# Side-chain substitutions in a nanobody against an archaeal LysR-type domain

The starting design was a 126-residue nanobody (VHH) set against the helical face of an HTH lysR-type domain-containing protein from a Thorarchaeota archaeon. All complexes were computed, and effects on binding were inferred from those models rather than measured.

Target sequence: MEIVRSLRPRWKLWLEKSGVYVFGLGAYTLLRAIQKTGSLSEGARLAGMSYRYAWGVVRKIEKQLGVKLIETHRGGAVGGGGATVTEAALELMSVFSKIGDEFERVAARTFPRD

Starting nanobody: EVQLQASGGGLVQAGGSLRLSCAASGRTSTILAMAWFRQAPGKEREFVTAISRYGVSKSYTDSVKGRFTISRDNAKNTVYLEMNSLKPEDTAVYYCATDKDLGFSIDIIPLFIDYWGQGTQVTVSS

A model of the two together, with the target as the first chain:
Amino acid sequence: MEIVRSLRPRWKLWLEKSGVYVFGLGAYTLLRAIQKTGSLSEGARLAGMSYRYAWGVVRKIEKQLGVKLIETHRGGAVGGGGATVTEAALELMSVFSKIGDEFERVAARTFPRD
Amino acid sequence: EVQLQASGGGLVQAGGSLRLSCAASGRTSTILAMAWFRQAPGKEREFVTAISRYGVSKSYTDSVKGRFTISRDNAKNTVYLEMNSLKPEDTAVYYCATDKDLGFSIDIIPLFIDYWGQGTQVTVSS
């Protein structure tokens, strides 16, 4: 159908536990930003979130899954606390991005380029 | 490591057209999402356009919509930027850029750039 070829798909993706929302693109973006910056506050800023909101996002997921997603550290001589993403966070991010990539691949096969 | 080579810049009159290319090498077995940024003299580098790893999703900054088209040829590991109806304000050094992990969502590609190509100069005279 020629009309279908003129369209480009968009989608939203999230992960649920027992029918309850747990993890989506916002959480992925925040964790990626923390990984890149080493800081919850800088990661929150990069992801377009307030520090308080970002902290809430992380803690809610941690409570829902019973695992830590970030490890925080007190500042040393340089000042400021740091944060690192845990192996559990890396696994969530990996699974999320892999599913997202599969949607992109299916879309590419269905909606021809050019 | 990924190496990016941008080319195709030049001098063109307002209303004219140019086609930029960005060839990727190094870890070429991985198909990567790609973005174009530009930097005018004395200004900060700004996002222009991005294309997802398989080419189905594309994003453009408002000032170039309808005039610029991004495309890719994954057999050649090359991304193209077709620039039409060029304006003097399009004058800049154009850079291609990528991130090793960001193929799945067009909305976050510009946030996490890891690799930058050498720029190519585009000059649009009035």

Residues are numbered sequentially along each chain, without an antibody numbering scheme.

The binder engaged through CDR2 and CDR3. In CDR2, Ser52 and Ser57 hydrogen-bonded to target Glu104, while Arg53 and Tyr54 met target Asp101. Val56 rested on target Pro9, Ala107 and Ala108, and Lys58 paired with target Asp114. CDR3 laid Phe104, Ile108 and Phe112 against the target's helices, and its Asp99, Asp101 and Asp114 formed salt bridges to target Arg32 or Lys36. Each step was compared with the reference, meaning the best design up to that point.

Step 1. Under the substitutions Tyr54 to Ser and Ile108 to Gln, predicted affinity fell sharply. Tyr54 had hydrogen-bonded to target Asp101 and lain across Glu104, Arg105 and Ala108, while binder Ile108 had covered target Leu25 and Tyr28. The variant could not be placed reliably, so its contacts were unknown. Removing nonpolar surface from both loops at once was a plausible cause.

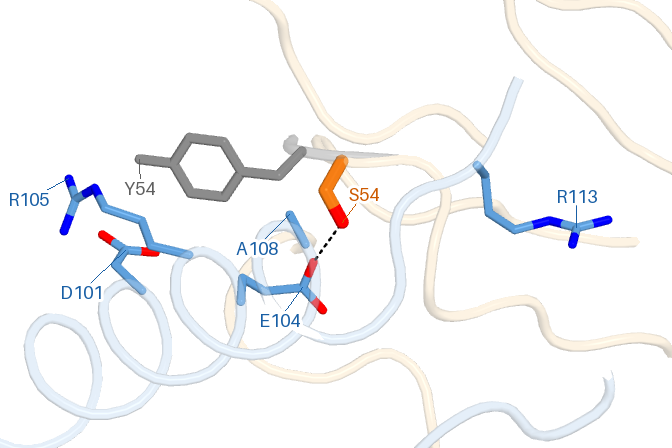
Tyr54 to Ser near target Asp101, Glu104, Arg105 and Ala108, with the old side chain gray, the new one orange and target residues blue. Each close-up shows one of several predicted models, with close polar atoms joined by dashes; the text counts only contacts that most of the models share.

Step 2. With Pro110 to Glu and Ile113 to Val, binding was expected to stay about level with the reference. Position 110 had no lasting contact in either form, and either residue at 113 only grazed target Lys36. Binder Asp114 lost its salt bridge to that lysine, and target Glu104 exchanged its bond to binder Ser57 for bonds to the CDR2 backbone. Both substitutions appeared tolerable at these peripheral sites, but neither was kept.

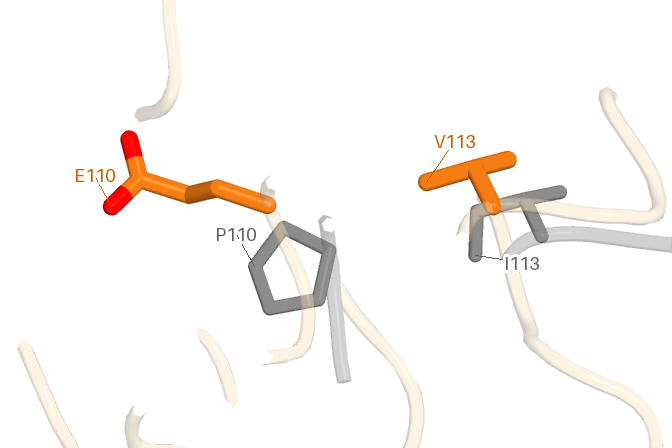
Ile113 to Val and Pro110 to Glu, with no target residue near enough to be drawn.

Step 3. In the variant with Leu102 to Ile and Leu111 to Glu, the modelled association was about as strong as in the reference. Both leucines had merely skimmed the target. Ile102 now leaned on target Tyr28, and Glu111 on target Leu46, but binder Phe104 left target Leu25 and the CDR2 hydrogen bonds rearranged. Gains and losses may have cancelled, and the starting design remained the reference.

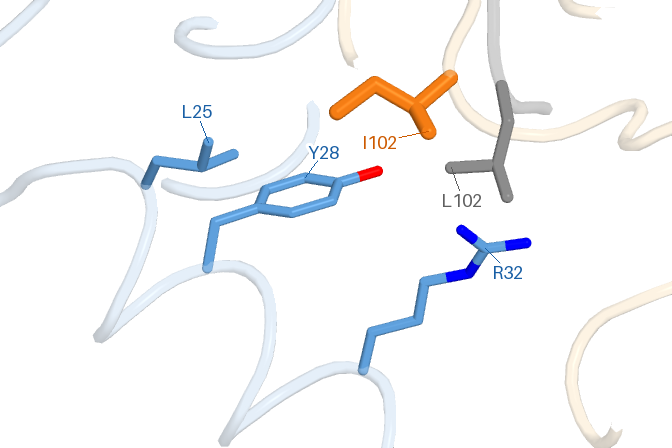
Leu102 to Ile beside target Leu25, Tyr28 and Arg32.

Step 4. With Tyr54 to Arg and Ile113 to Gln, the predicted grip loosened greatly. As in step 1, no dependable pose emerged. Ile113 had contributed little contact, so suspicion fell on the shared loss of Tyr54. Neither a small serine nor a flexible, charged arginine would reproduce its flat ring against the target helix, although neither was tried alone.

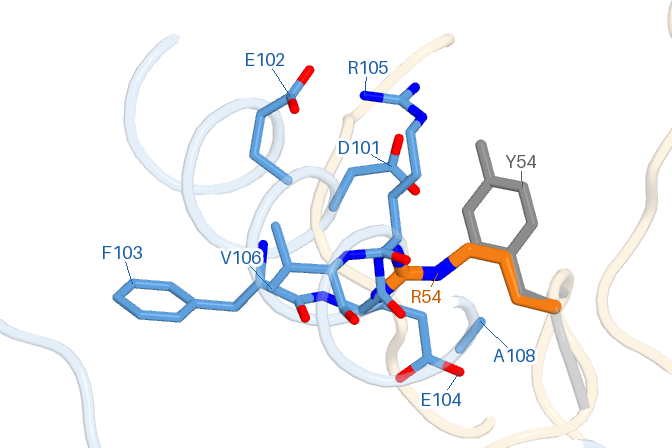
Tyr54 to Arg, laid onto the earlier design's pose, near target Asp101, Glu104, Arg105 and Ala108.

Step 5. Compared with the reference, the binder carrying Phe104 to Asn and Phe112 to Val showed a loss of computed affinity. Phe104 had occupied a patch formed by target Leu25, Tyr28, Phe96, Ser97, Gly100 and Asp101. Asn104 reached only the aspartate, to which it hydrogen-bonded. Phe112 had spanned target Thr29, Arg32, Ala33, Lys36 and Leu46, whereas valine retained just Ala33 and Lys36. The new polar bond apparently could not repay so much lost packing.

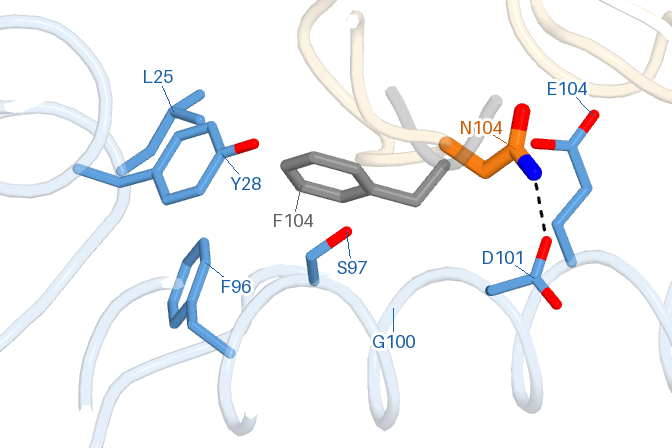
Phe104 to Asn among target Leu25, Tyr28, Phe96, Ser97, Gly100 and Asp101.

Step 6. Under Gly103 to Arg and Phe112 to Trp, predicted affinity went down. Arg103 rested on target Ser97, where glycine had offered no side chain, and neighbouring binder Phe104 lost contact with target Asp101. Trp112 held only target Lys36. Since both a smaller and a larger residue at 112 covered less of the site, shape seemed to matter more there than bulk.

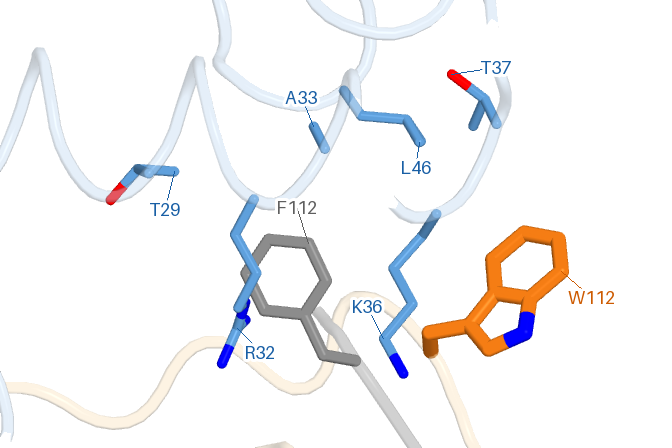
Phe112 to Trp beside target Thr29, Arg32, Ala33, Lys36 and Leu46.

Step 7. Once Ser57 to Asp and Phe112 to Tyr were introduced, binding was expected to decrease. Asp57 traded a hydrogen bond to target Glu104 for salt bridges to Arg8 and Arg10. Tyr112 hydrogen-bonded to the backbone of target Thr29 and Ala33 but no longer covered Leu46, and binder Ile108 slipped off target Leu25. Polar groups must shed water to make such bonds, which may explain why they did not compensate for the lost nonpolar contact.

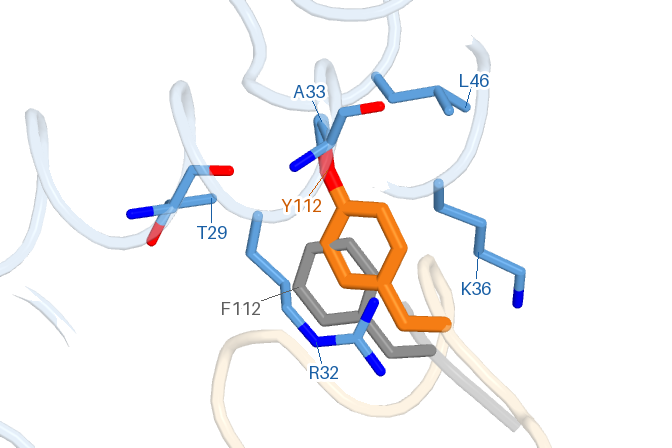
Phe112 to Tyr beside target Thr29, Arg32, Ala33, Lys36 and Leu46.

Step 8. In the variant combining Leu32 to Lys, Lys58 to Thr, Asp101 to Gly and Phe104 to Trp, the predicted association was stronger than in the reference. Leu32 of CDR1 had made no consistent contact, but lysine formed a salt bridge to target Asp101 and a hydrogen bond to Ser97. Trp104 kept target Phe96, Ser97 and Gly100, while exchanging Leu25, Tyr28 and Asp101 for Trp11, Leu13 and Glu104. Thr58 and Gly101 gave up the salt bridges to target Asp114 and Arg32, respectively. The new charge pair and the larger ring in a hydrophobic recess were likely contributors, though their effects could not be separated. All four substitutions entered the new reference.

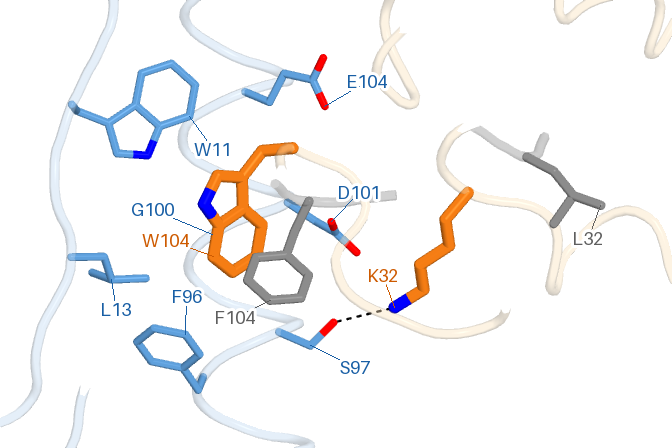
Phe104 to Trp and Leu32 to Lys near target Trp11, Leu13, Phe96, Ser97, Asp101 and Glu104.

Step 9. With Tyr54 to Pro and Val56 to Asn, the modelled grip loosened markedly. In the reference, the backbone at both positions hydrogen-bonded to target Glu104, and Tyr54 also lay against and bonded to target Arg105. Proline, which has no amide hydrogen to donate, retained only packing on Glu104. Asn56 stayed on target Ala107 and Ala108 but lost Pro9 and its backbone bonds. Binder Arg53 also came close to the like-charged target Arg105. The turn had apparently lost both its polar anchoring and much of its nonpolar fit.

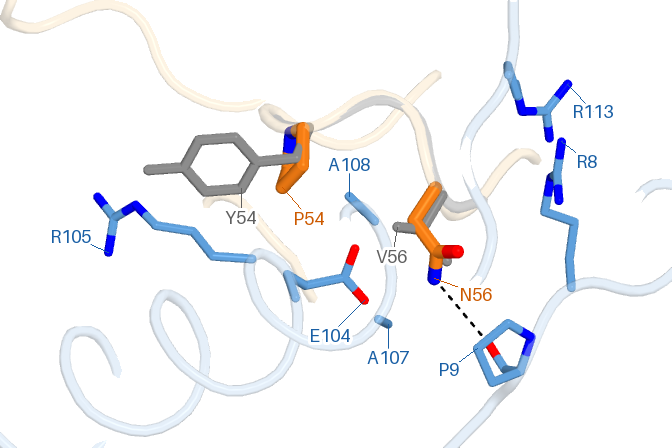
Val56 to Asn and Tyr54 to Pro near target Pro9, Glu104, Arg105, Ala107 and Ala108.

Step 10. Relative to the reference, the binder carrying Arg53 to His, Val56 to Pro, Gly103 to Phe and Ile106 to Leu showed a large loss of predicted affinity. His53 abandoned the salt bridge to target Asp101, and neither Phe103 nor Leu106 found a stable contact. Pro56 packed broadly, adding target Arg8 and Phe111, but the backbone bonds from binder residues 54 to 56 to target Glu104 disappeared. As in step 9, a proline in this turn accompanied the loss of that anchoring, although the other substitutions may have shared the cost.

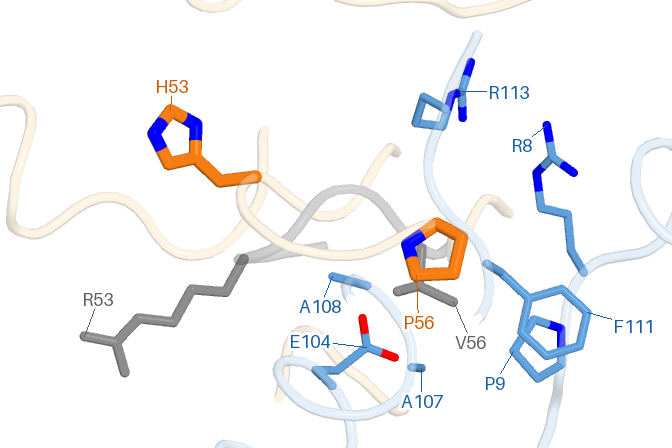
Val56 to Pro and Arg53 to His near target Arg8, Pro9, Glu104, Ala107, Ala108 and Phe111.

Step 11. Under Ser105 to Tyr and Ile106 to Val, computed affinity went up. Ser105 had not engaged the target, whereas tyrosine lay against target Leu25, which the ring at binder position 104 had vacated in step 8. Position 106 stayed clear of the interface. Covering the leucine was the likelier explanation, and both substitutions were carried forward.

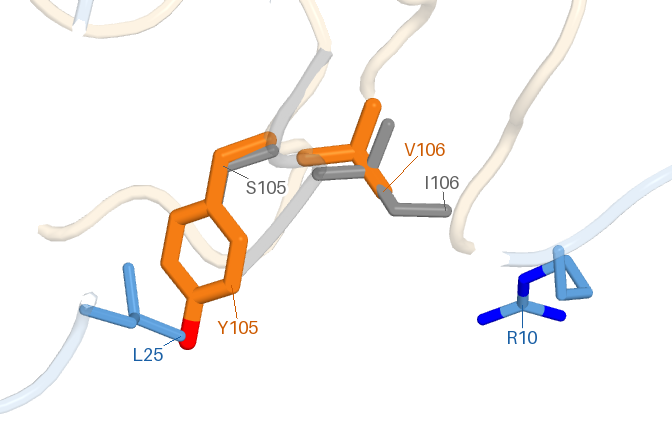
Ser105 to Tyr and Ile106 to Val, with target Arg10 and Leu25.

Step 12. With Tyr105 to Val and Pro110 to Arg, binding was expected to increase over the reference. Valine still covered target Leu25, so that contact needed no aromatic ring. Arg110, like the proline, had no regular partner. Elsewhere, binder Ile108 regained target Tyr28, Asp99 paired with target Arg32 and Lys32 packed on target Asp101, while backbone bonds from Gly103 and Phe112 lapsed. The benefit may have been indirect, through a better-seated CDR3. This variant became the reference.

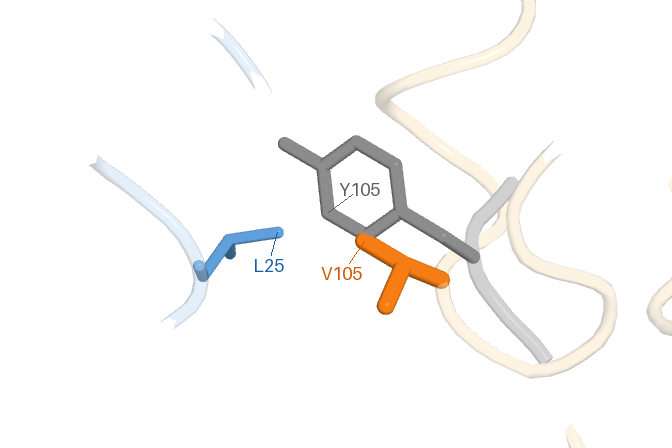
Tyr105 to Val against target Leu25.

Step 13. In the variant with Lys32 to Gly, Ser57 to Asn, Trp104 to Phe and Ile113 to Val, the modelled association was weaker. Gly32 forfeited the bonds to target Ser97 and Asp101, and Phe104 lost Trp11 and Ser97. Asn57 preserved the hydrogen bond that serine now made to target Arg10, and Val113 added a backbone bond to target Lys36. The result supported the reading of step 8, but again did not separate the lysine from the tryptophan.

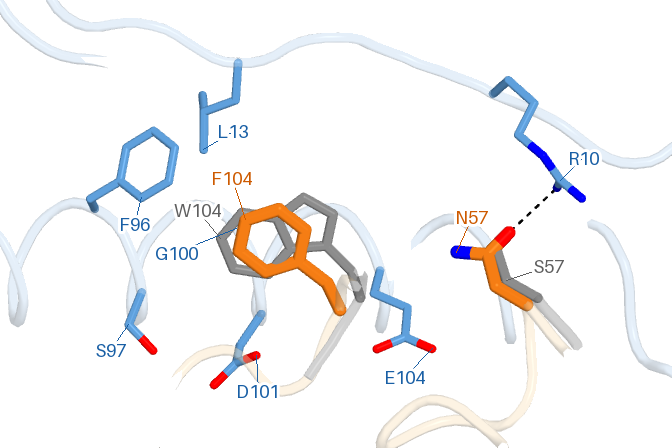
Trp104 to Phe and Ser57 to Asn near target Arg10, Leu13, Phe96, Gly100 and Glu104.

Step 14. With Gly103 to Tyr and Ile108 to Thr, the predicted grip loosened severely. Tyr103 only brushed target Ser97, and Thr108 lost the isoleucine's hold on target Tyr28. Binder Lys32 no longer bonded to target Ser97, and Leu102 left target Phe96. A bulky residue at 103 may have displaced the loop, while the polar residue at 108 probably covered the aromatic surface poorly.

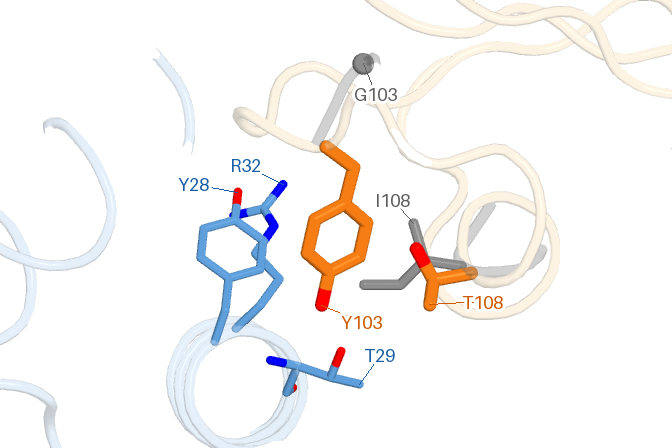
Gly103 to Tyr and Ile108 to Thr near target Tyr28, Thr29 and Arg32, with the old binder laid onto the new pose.

Step 15. Against the reference, the binder carrying Ser57 to Thr and Leu102 to Asp showed a loss of predicted affinity. Thr57 replaced the hydrogen bond to target Arg10 with packing on Arg10 and Trp11. Leu102 had by now settled on target Tyr28, Phe96 and Ser97. Aspartate bonded to Tyr28, Ser97 and Arg32 but left Phe96, and binder Lys32 lost its hold on target Ser97 and Asp101. A charge in this partly aromatic site seemed to cost more than its bonds returned, whereas isoleucine had been tolerated earlier.

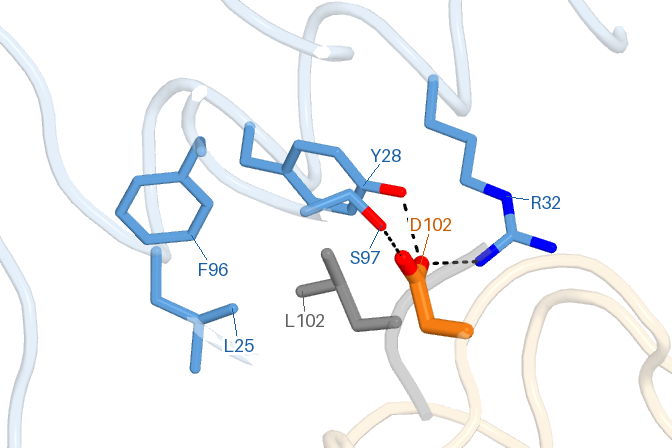
Leu102 to Asp among target Leu25, Tyr28, Arg32, Phe96 and Ser97.

Step 16. Under Arg53 to Gln and Phe112 to Glu, computed affinity dropped steeply. Neutral Gln53 could not keep the salt bridge to target Asp101. Glu112 paired with target Arg32 but uncovered Thr29, Ala33 and Leu46, and binder Asp99 lost its own bridge to that arginine. Despite its basic rim, the site around binder position 112 appeared to favor a nonpolar ring.

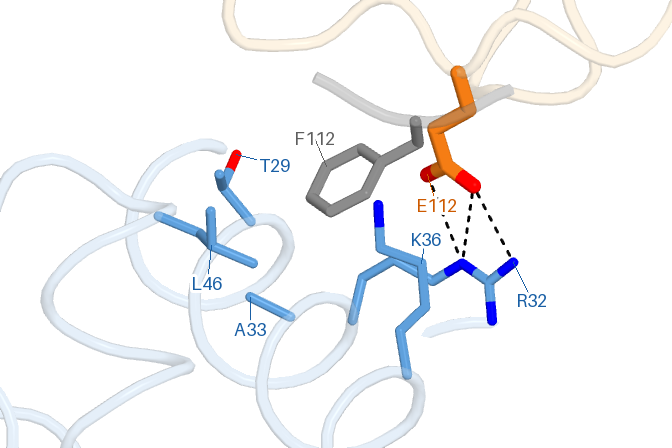
Phe112 to Glu beside target Thr29, Arg32, Ala33, Lys36 and Leu46.

Step 17. With Gly55 to Thr and Thr58 to Ile, binding was expected to decrease greatly. The direct contacts explained little: position 55 kept its backbone bond to target Arg113, and position 58 still only grazed that residue. However, binder Arg53 lost target Asp101 and Val56 lost target Pro9. Glycine permits backbone angles that branched threonine resists, so the turn may have been distorted.

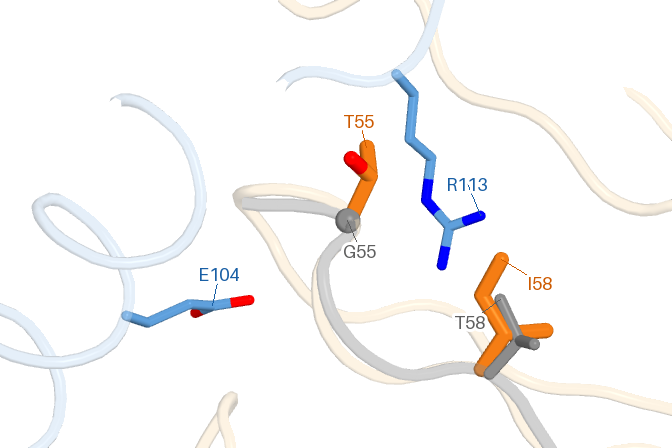
Gly55 to Thr and Thr58 to Ile near target Glu104 and Arg113.

The best design was that of step 12, predicted to bind far better than the start and with a confidently modelled interface. It carried Leu32 to Lys, Lys58 to Thr, Asp101 to Gly, Phe104 to Trp, Ser105 to Val, Ile106 to Val and Pro110 to Arg.

Final nanobody: EVQLQASGGGLVQAGGSLRLSCAASGRTSTIKAMAWFRQAPGKEREFVTAISRYGVSTSYTDSVKGRFTISRDNAKNTVYLEMNSLKPEDTAVYYCATDKGLGWVVDIIRLFIDYWGQGTQVTVSS

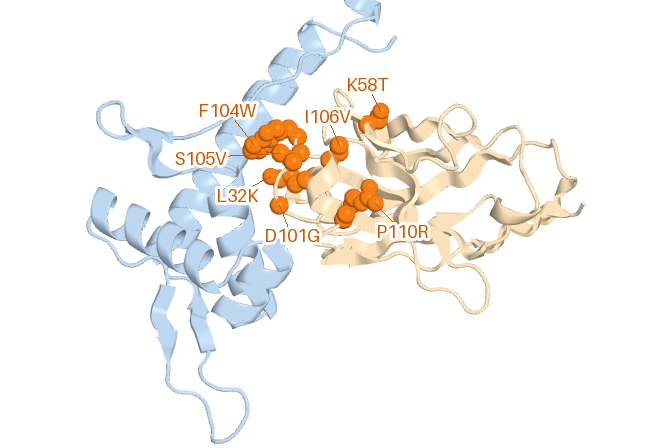
The whole final complex, with the target pale blue, the binder pale orange and side chains differing from the start as orange spheres.

The predictions favored a hydrophobic CDR3 face, although every lesson came from combined substitutions. Binder Trp104 filled the recess at target Trp11, Leu13 and Phe96, and Phe112 fitted between target Thr29, Ala33 and Leu46. Nonpolar side chains at binder positions 102, 105 and 108 covered target Leu25, Tyr28 and Phe96.

Around that face, the models favored complementary charges: binder Lys32 and Arg53 toward target Asp101, and binder Asp99 and Asp114 toward target Arg32 and Lys36. They also favored an intact Tyr54–Gly55–Val56 turn, offering backbone hydrogen bonds to target Glu104 and Arg113, with binder Ser57 bonding to target Arg10. Binder positions 106, 110 and 113 appeared more permissive. The changes to avoid, on these predictions, were proline in the CDR2 turn, bulk in place of Gly55 or Gly103, replacement of Tyr54 or Phe112, and polar bonds gained at the expense of hydrophobic packing.